# Designing a minibinder for an XRE-family regulator

The target is a Methylobacteriaceae transcriptional regulator with an XRE-family helix-turn-helix domain. The site is mostly helical, mixing leucines and alanines with polar and charged residues.

Target sequence: MRSVRDDDRAIGQRVKAARRRLGLSLADLAALASVTPAQMEKYESGANPLSAARLATLAEHLGASADDLLGLGAVEAPDSRVSEEAQSLAEAFDRLPPGQLKDGVYRLVLAAAAESLPPRRDPH

Starting binder, 94 residues: SEEERLKELLEALIELFERLAEGFEKELEKAKEKGMSERLINAIKDLIKQVKEVIKELKEYEENPEGFKEIKSVMLDTFIVTAAALRILKRAVQ

Computed backbone of the complex, before any changes:
Amino acid sequence: MRSVRDDDRAIGQRVKAARRRLGLSLADLAALASVTPAQMEKYESGANPLSAARLATLAEHLGASADDLLGLGAVEAPDSRVSEEAQSLAEAFDRLPPGQLKDGVYRLVLAAAAESLPPRRDPH
Amino acid sequence: SEEERLKELLEALIELFERLAEGFEKELEKAKEKGMSERLINAIKDLIKQVKEVIKELKEYEENPEGFKEIKSVMLDTFIVTAAALRILKRAVQ
Repeated sequence: MRSVRDDDRAIGQRVKAARRRLGLSLADLAALASVTPAQMEKYESGANPLSAARLATLAEHLGASADDLLGLGAVEAPDSRVSEEAQSLAEAFDRLPPGQLKDGVYRLVLAAAAESLPPRRDPH
Repeated sequence: SEEERLKELLEALIELFERLAEGFEKELEKAKEKGMSERLINAIKDLIKQVKEVIKELKEYEENPEGFKEIKSVMLDTFIVTAAALRILKRAVQ
């Protein structure tokens, strides 16, 4: 089971999973990546290998790290609650210019986090 | 051609941001129904407004694909960040 990796197939499946998390169709991601839907399908199935440059571009479009798509995973994470999504969001957030949208995202995330404080426990 | 690909990318981004705005509006209604905090409700409303301004800006580039090329990277980062914010919001509202 773990003896030989099918790297291109596994990478393609991670690309597909990341795309679906964002609600993107295959055609949507193909347009973002400037490739045809047929080429994108081959990347997602593993029929065509992804170059390092194209993988980096896809990771950027998907809000994922290239390491995550490669299956390299986080190096040791002391707090398992720091997800790959959170790290990718922080990196993309840092690249945004100052402005009302950037501030709005920040305020939304903090307000949403405040809602996740321990809920009242209702006995049943 | 490159210009045709830029137009396709621009159109795709406009549609994606429109879907994000719709997603935020659905979560706003859920948050109101659940009586969630005014802080959260106001933050959702503000972000919807900002996403709609992005859509308006992108649509103005339909007449200037060369100008879009220069902001493409920022708009892709904006989409990534905003899509992640919607996912976080969905978890908080659910």

Structures and binding changes here come from computational prediction, not laboratory measurement. Each variant mutates the best binder so far, called the reference.

## Helix 3 and its surroundings

Rate A12T, M36F, V81A and A84L together: do they help, hurt or change nothing? Binder Ala12 grazes target Ala31, and Met36 meets target Glu115. Binder Val81 sits against target Leu89, Ala92, Phe93, Leu96 and Val105, and Ala84 against target Leu89.

Result: They help predicted binding, and all four carry forward. Binder Leu84 spans target Leu22, Ser88 and Leu89, Thr12 rests on target Ala31 and Leu32, Phe36 keeps its partner, and Ala81 makes only light contact. Shrinking one side chain while enlarging another may seat helix 3 better, though no mutation is isolated.

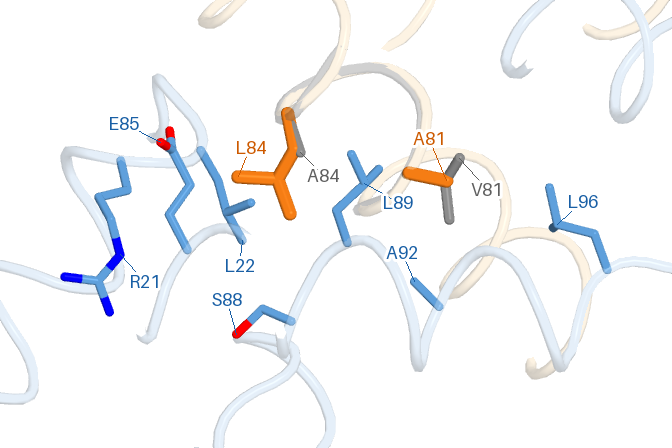
V81A and A84L near target Leu22, Leu89 and Ala92, with old side chains gray, new ones orange and target residues blue. Throughout, dashed lines are the polar contacts of just the one model drawn; the text counts only contacts that most of the models share.

Is the L9N, S37N, D46S, A81K variant predicted to bind better or worse? Binder Leu9 touches target Leu32, Ser37 hydrogen-bonds to target Glu115, Asp46 pairs with target Arg107, and Ala81 skims the patch around target Phe93.

Result: Far worse, by prediction. Binder Asn9 loosens its contact, Asn37 loses the backbone hydrogen bond, and the salt bridge disappears. Binder Lys81 presses against target Phe93 and Leu96, plausibly a costly place for a charge.

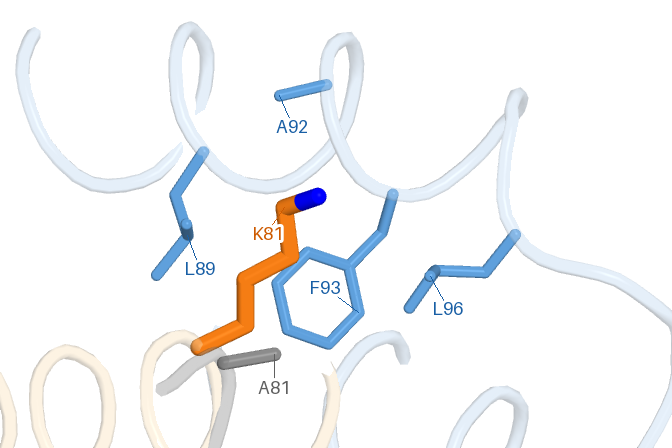
A81K beside target Phe93 and Leu96.

Is the T12N, L47Y, T78S, F79L variant expected to gain or lose affinity? Binder Thr12 touches target Ala31 and Leu32; Leu47 covers target Gly104, Val105 and Leu108; Thr78 meets target Leu101; and Phe79 meets target Leu24.

Result: It is predicted to lose affinity. Binder Tyr47 adds target Leu101, but Asn12 keeps only target Ala31, Ser78 makes little contact, and Leu79 shifts to target Leu32. The lost packing may outweigh the gain.

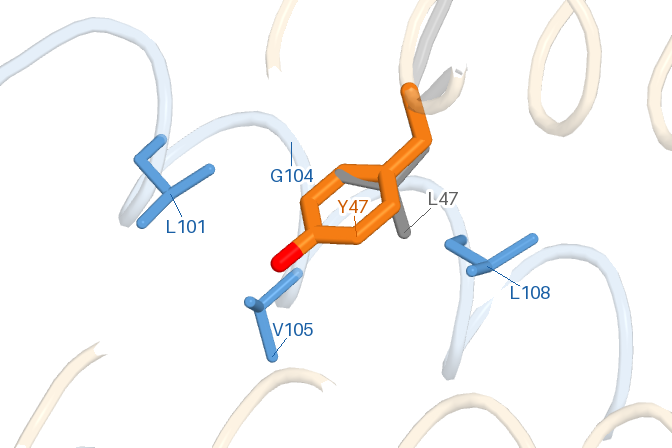
L47Y beside target Leu101, Val105 and Leu108.

## The face formed by helices 2 and 3

Would you keep or drop D46S alone? Binder Asp46 forms a salt bridge with target Arg107.

Result: Either way; predicted binding is about the same, and the reference stays. Binder Ser46 has no stable partner. The bridge seems dispensable, perhaps because water competes for these charges, so the earlier loss involving D46S probably comes from its companions.

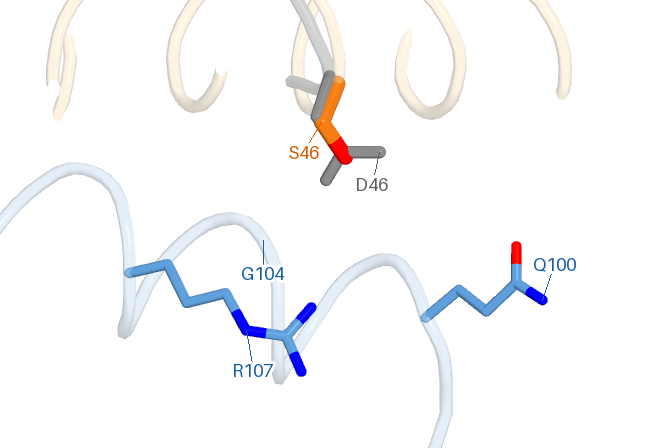
D46S near target Arg107.

Do L40W, D46E, L84Q and I88L help, hurt or change nothing? Binder Leu40 touches target Ala111, Ala112 and Glu115; Asp46 pairs with target Arg107; Leu84 spans target Leu22, Ser88 and Leu89; and Ile88 meets target Val109.

Result: They hurt predicted binding greatly. Binder Glu46 and Leu88 keep their partners, while Trp40 hydrogen-bonds to the target's Ala111 backbone and Gln84 to target Ser88. However, binder Phe24 and Ala92 lose their contacts. Tryptophan's bulk, or an amide between leucines, may cost more than the new bonds repay.

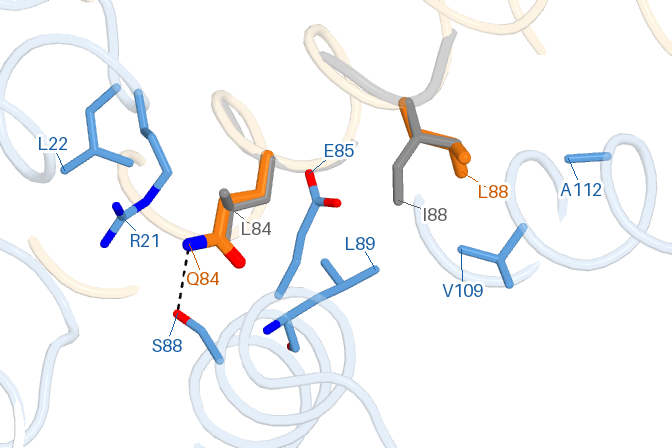
L84Q and I88L near target Leu22, Ser88, Leu89 and Val109.

Is the F24Y, A81S, L84M, R87M variant predicted to bind better or worse? Binder Phe24 touches target Leu108, Ala81 and Leu84 lie by target Leu89, and Arg87 rests on target Arg21 while pairing with target Glu85.

Result: Predicted binding is worse than the reference's. Binder Tyr24 and Met84 keep the same partners, and Ser81 remains in light contact. Binder Met87 gives up the salt bridge and close packing, a possible cause.

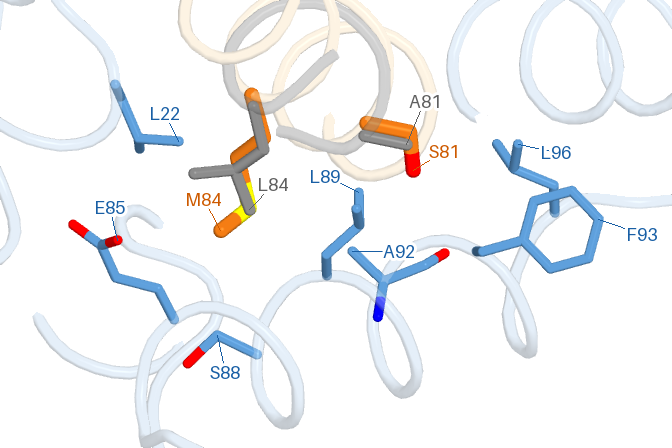
L84M and A81S near target Leu22, Leu89 and Phe93.

Is predicted affinity likely to rise or fall with R39G, Q50N, T78W and I80Y? Binder Arg39 touches target Ala111; Gln50 hydrogen-bonds to target Gln100; Thr78 meets target Leu101; and Ile80 meets target Leu22, Gly63 and Ala92.

Result: Predicted affinity falls. Binder Trp78 adds target Leu96 and Pro97, Tyr80 adds target Leu62, and Asn50 bonds to the target's Gln100 backbone. Binder Gly39 hardly reaches the target. Glycine may weaken helix 2, or the large rings may disturb the fit.

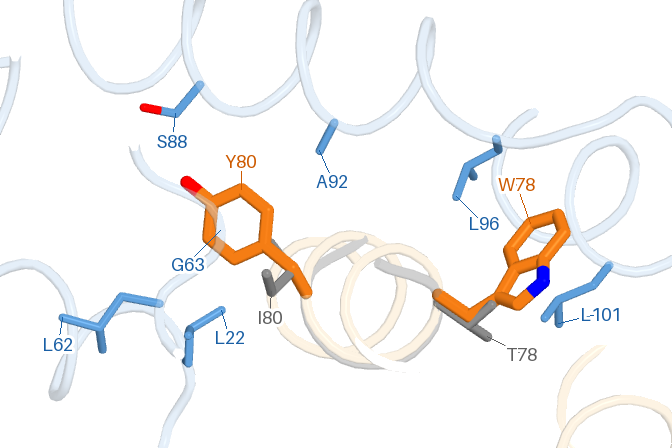
I80Y and T78W near target Leu22, Leu62, Leu96 and Leu101.

Would you keep or drop the F24E, V74F, L84M, A85V variant? Binder Phe24 touches target Leu108, Val74 meets target Pro97, Leu84 bridges target Leu22 and Leu89, and Ala85 grazes target Val105, Leu108 and Val109.

Result: Drop it; predicted binding suffers. Binder Val85 settles against target Leu108 and Met84 keeps its partners, but Glu24 and Phe74 find no lasting contact. Losing those nonpolar contacts probably contributes.

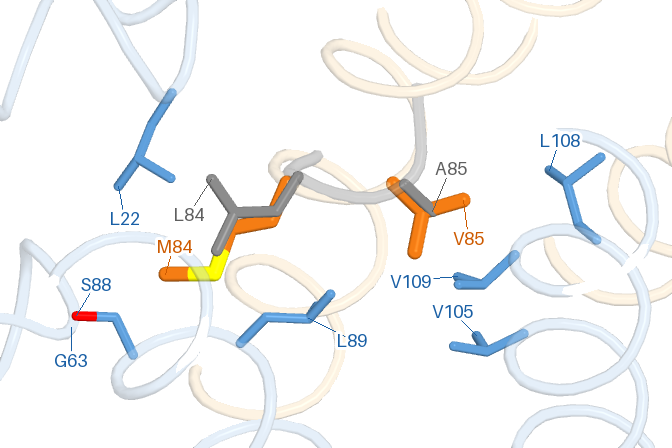
L84M and A85V near target Leu22, Leu89 and Leu108.

How would you rate L40Q, I44M and R91I: helpful, harmful or neutral? Binder Leu40 covers target Ala111, Ala112 and Glu115, Ile44 grazes target Leu108, and Arg91 pairs with target Glu85.

Result: Very harmful to predicted binding. Binder Met44 gains packing against target Leu108, but Ile91 loses the salt bridge. Binder Gln40 leaves the alanines and hydrogen-bonds to target Glu115, while binder Ser37 loses its bonds there. Disruption at both spots may explain the drop.

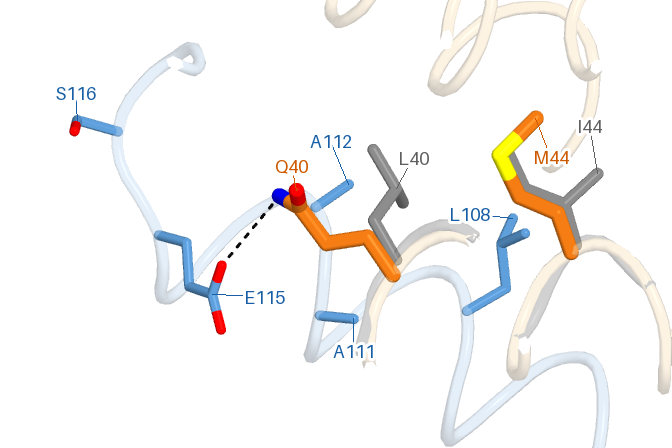
L40Q and I44M near target Leu108, Ala111 and Glu115.

## Helix 1 and the wider interface

Is the L13Y variant predicted to bind better or worse? In the reference, binder Leu13 has no consistent target contact.

Result: It is predicted to bind better and becomes the reference. Binder Tyr13 reaches target Leu32, and binder Phe79 gains target Leu22. This mutation stands alone, so it earns the credit; the longer aromatic side chain probably fills a gap.

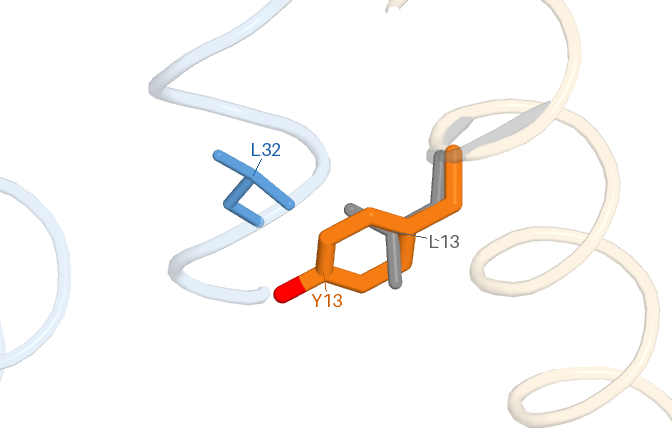
L13Y beside target Leu32.

Is the L9Q, F79Y, R87N variant expected to gain or lose affinity? Binder Leu9 touches target Leu32, Phe79 covers target Leu22 and Leu24, and Arg87 engages target Arg21 and Glu85.

Result: It gains predicted affinity, and all three mutations carry forward. Binder Gln9 hydrogen-bonds to target Ser34 and the backbone of target Ala31 and Leu32. Binder Tyr79 keeps its packing and bonds to the target's Leu22 backbone, while Asn87 bonds to target Glu85 and the target's Arg21 backbone. Together they plausibly satisfy exposed polar groups at little cost in packing.

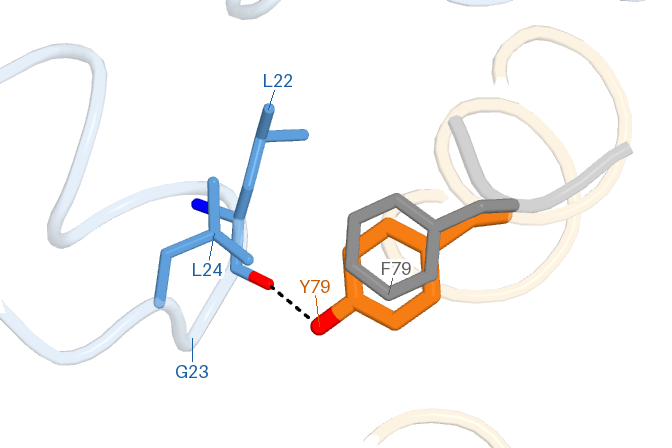
F79Y beside target Leu22, Gly23 and Leu24.

Would you keep or drop E8K, L16A, Q50E and L76F? Binder Glu8 touches target Ala31; Leu16 covers target Leu24 and Asp28; Gln50 hydrogen-bonds to target Gln100; and Leu76 meets target Glu60 and His61.

Result: Drop them; predicted binding suffers severely. Binder Lys8 and Phe76 keep their partners. Binder Ala16 scarcely reaches target Leu24 and Glu50 loses the hydrogen bond, making these the likelier causes.

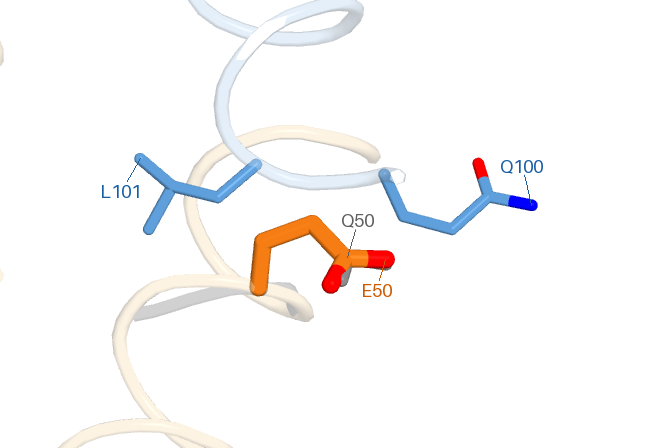
Q50E beside target Gln100 and Leu101.

Do Q9D, D46A and L84I help, hurt or change nothing? Binder Gln9 bonds to target Ala31, Leu32 and Ser34; Asp46 now only brushes target Arg107; and Leu84 touches target Arg21, Leu22, Glu85, Ser88 and Leu89.

Result: They hurt predicted binding badly. Binder Asp9 loses the hydrogen bonds, Ala46 has no partner, and Ile84 loses target Arg21. Aspartate is shorter than glutamine and lacks its hydrogen-bond donor, which may account for much of the loss.

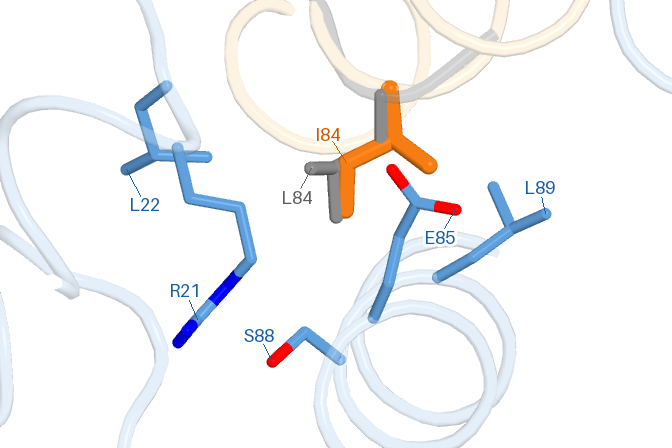
L84I among target Arg21, Leu22, Glu85 and Leu89.

Is the Q9R, F24L, R39Y variant predicted to bind better or worse? Binder Gln9 bonds around target Leu32, Phe24 touches target Leu108, and Arg39 touches target Ala111.

Result: Worse, as modelled. Binder Arg9 retains a hydrogen bond only to the target's Leu32 backbone, Leu24 just grazes target Leu108, and Tyr39 keeps its partner. Reduced bonding and looser packing may both matter.

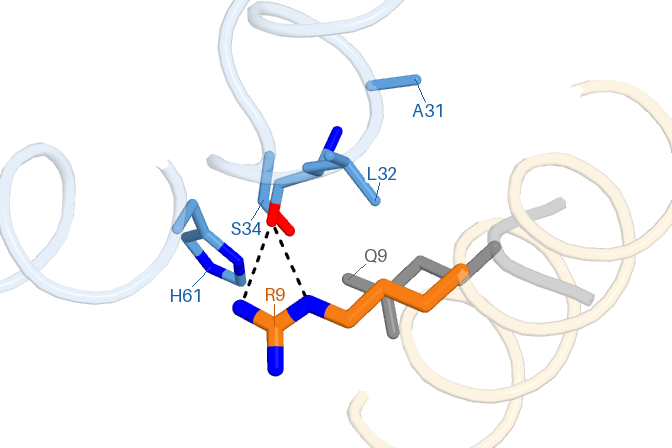
Q9R near target Ala31, Leu32 and Ser34.

## Along the target's C-terminal helices

Is predicted affinity likely to rise or fall with R5H, A43I, Q50E and A81D? Binder Arg5 touches target Ser34, Ala43 meets target Leu108, Gln50 bonds to target Gln100, and Ala81 skims the patch around target Phe93.

Result: Affinity is expected to fall. Binder His5 loses contact, Glu50 loses the hydrogen bond, and Ile43 adds target Arg107. Binder Asp81 fills the patch and bonds to the target's Phe93 backbone, but stripping water from a carboxylate there is probably costly.

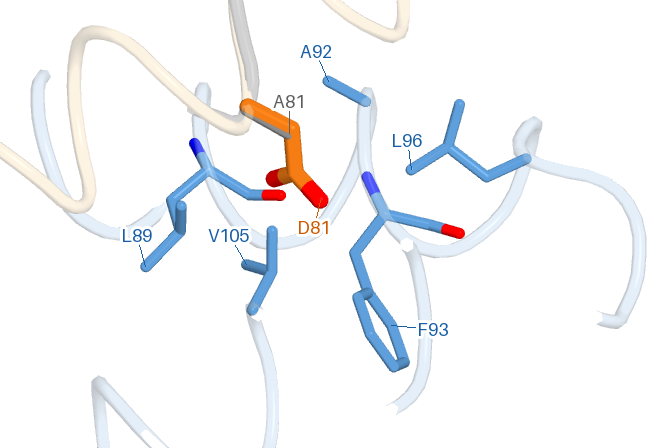
A81D among target Leu89, Phe93, Leu96 and Val105.

Would you keep or drop the Y13F, R39K, Q50S, I80N variant? Binder Tyr13 touches target Leu32; Arg39 meets target Ala111; Gln50 engages target Gln100 and Leu101; and Ile80 bridges target Leu22 and Ala92.

Result: Drop it; computed binding is far weaker. Binder Phe13 keeps its partner, Lys39 loosens, Ser50 loses target Gln100, and Asn80 loses target Ala92. Serine may be too short, and asparagine too polar for its surroundings.

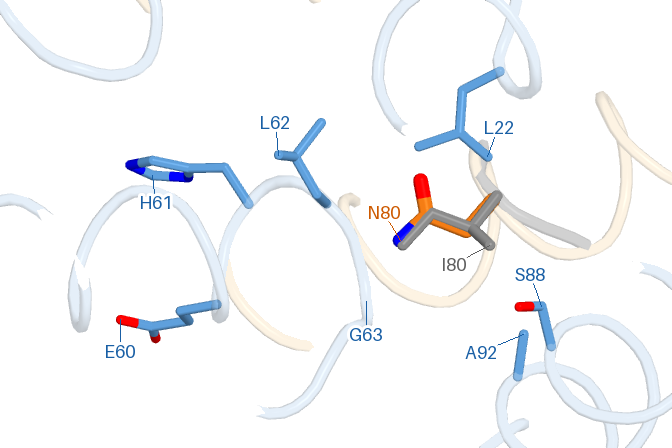
I80N near target Leu22, Gly63 and Ala92.

How would you rate L40V, A43S and L47G: helpful, harmful or neutral? Binder Leu40 covers target Ala111, Ala112 and Glu115; Ala43 meets target Leu108; and Leu47 covers target Gly104, Val105 and Leu108.

Result: Harmful to predicted binding. Binder Val40 loses target Ala112, Ser43 makes only glancing contact, and Gly47 has no stable partner. The likely cause is a thinner nonpolar ridge along helix 2.

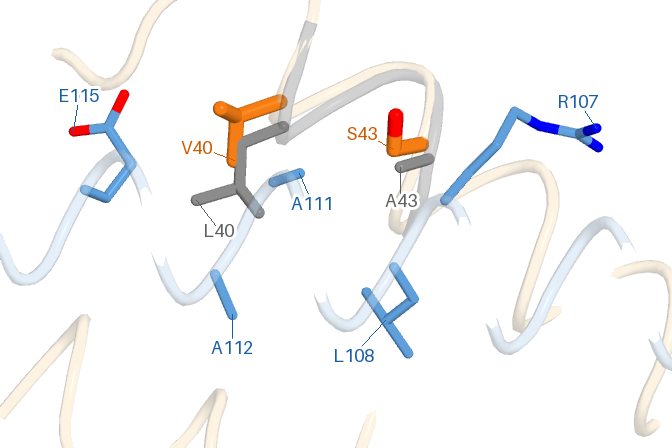
L40V and A43S near target Leu108, Ala111 and Ala112.

Is the Y13L, A85L, N87W variant predicted to bind better or worse? Binder Tyr13 touches target Leu32; Ala85 grazes target Val105, Leu108 and Val109; and Asn87 hydrogen-bonds to target Arg21 and Glu85.

Result: It is predicted to bind worse. Binder Leu85 gains packing against target Val105 and Leu108, but Leu13 hardly reaches target Leu32, and Trp87 trades hydrogen bonds for packing. Undoing the favorable L13Y probably contributes.

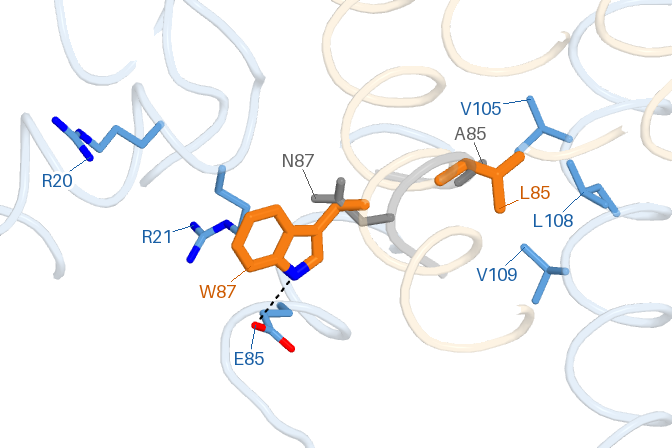
A85L and N87W near target Arg21, Glu85, Val105 and Leu108.

## The whole interface

The best design carries L9Q, A12T, L13Y, M36F, F79Y, V81A, A84L and R87N. It is predicted to bind far better than the start, with a confidently modelled interface.

Final sequence: SEEERLKEQLETYIELFERLAEGFEKELEKAKEKGFSERLINAIKDLIKQVKEVIKELKEYEENPEGFKEIKSVMLDTYIATALALNILKRAVQ

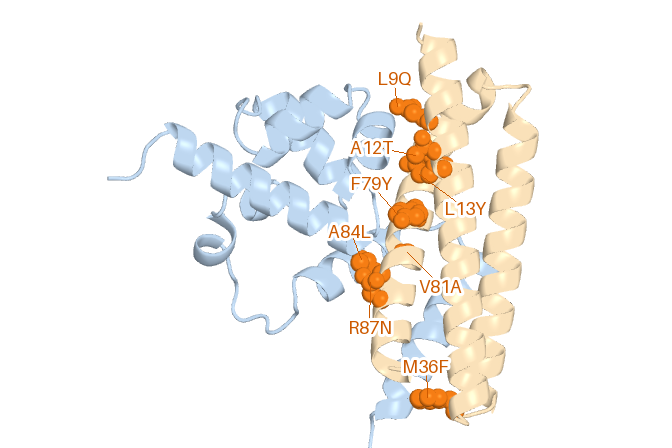
The final complex, with the target pale blue, the binder pale orange and side chains changed from the start as orange spheres.

The predictions favor a nonpolar core: binder Leu40, Leu47 and Phe24 along the target helix bearing Leu108, Leu16 against target Leu24, and Ile80 and Leu84 against target Leu22, with a small alanine at binder position 81. They also favor binder Tyr13 against target Leu32, the only gain traced to a single mutation; the other preferences are inferred from combinations.

Around that core, they favor neutral hydrogen-bonding side chains of suitable length: binder Gln9, Tyr79 and Asn87 reaching the target backbone, Gln50 meeting target Gln100, and Ser37 meeting target Glu115. The salt bridge from binder Asp46 appears optional.

They disfavor variants that put charge at binder position 81, place polar side chains at 40, 80 or 84, or trim the leucines at 16 and 47. Extra bulk or a new hydrogen bond does not assure better predicted binding when existing contacts are lost.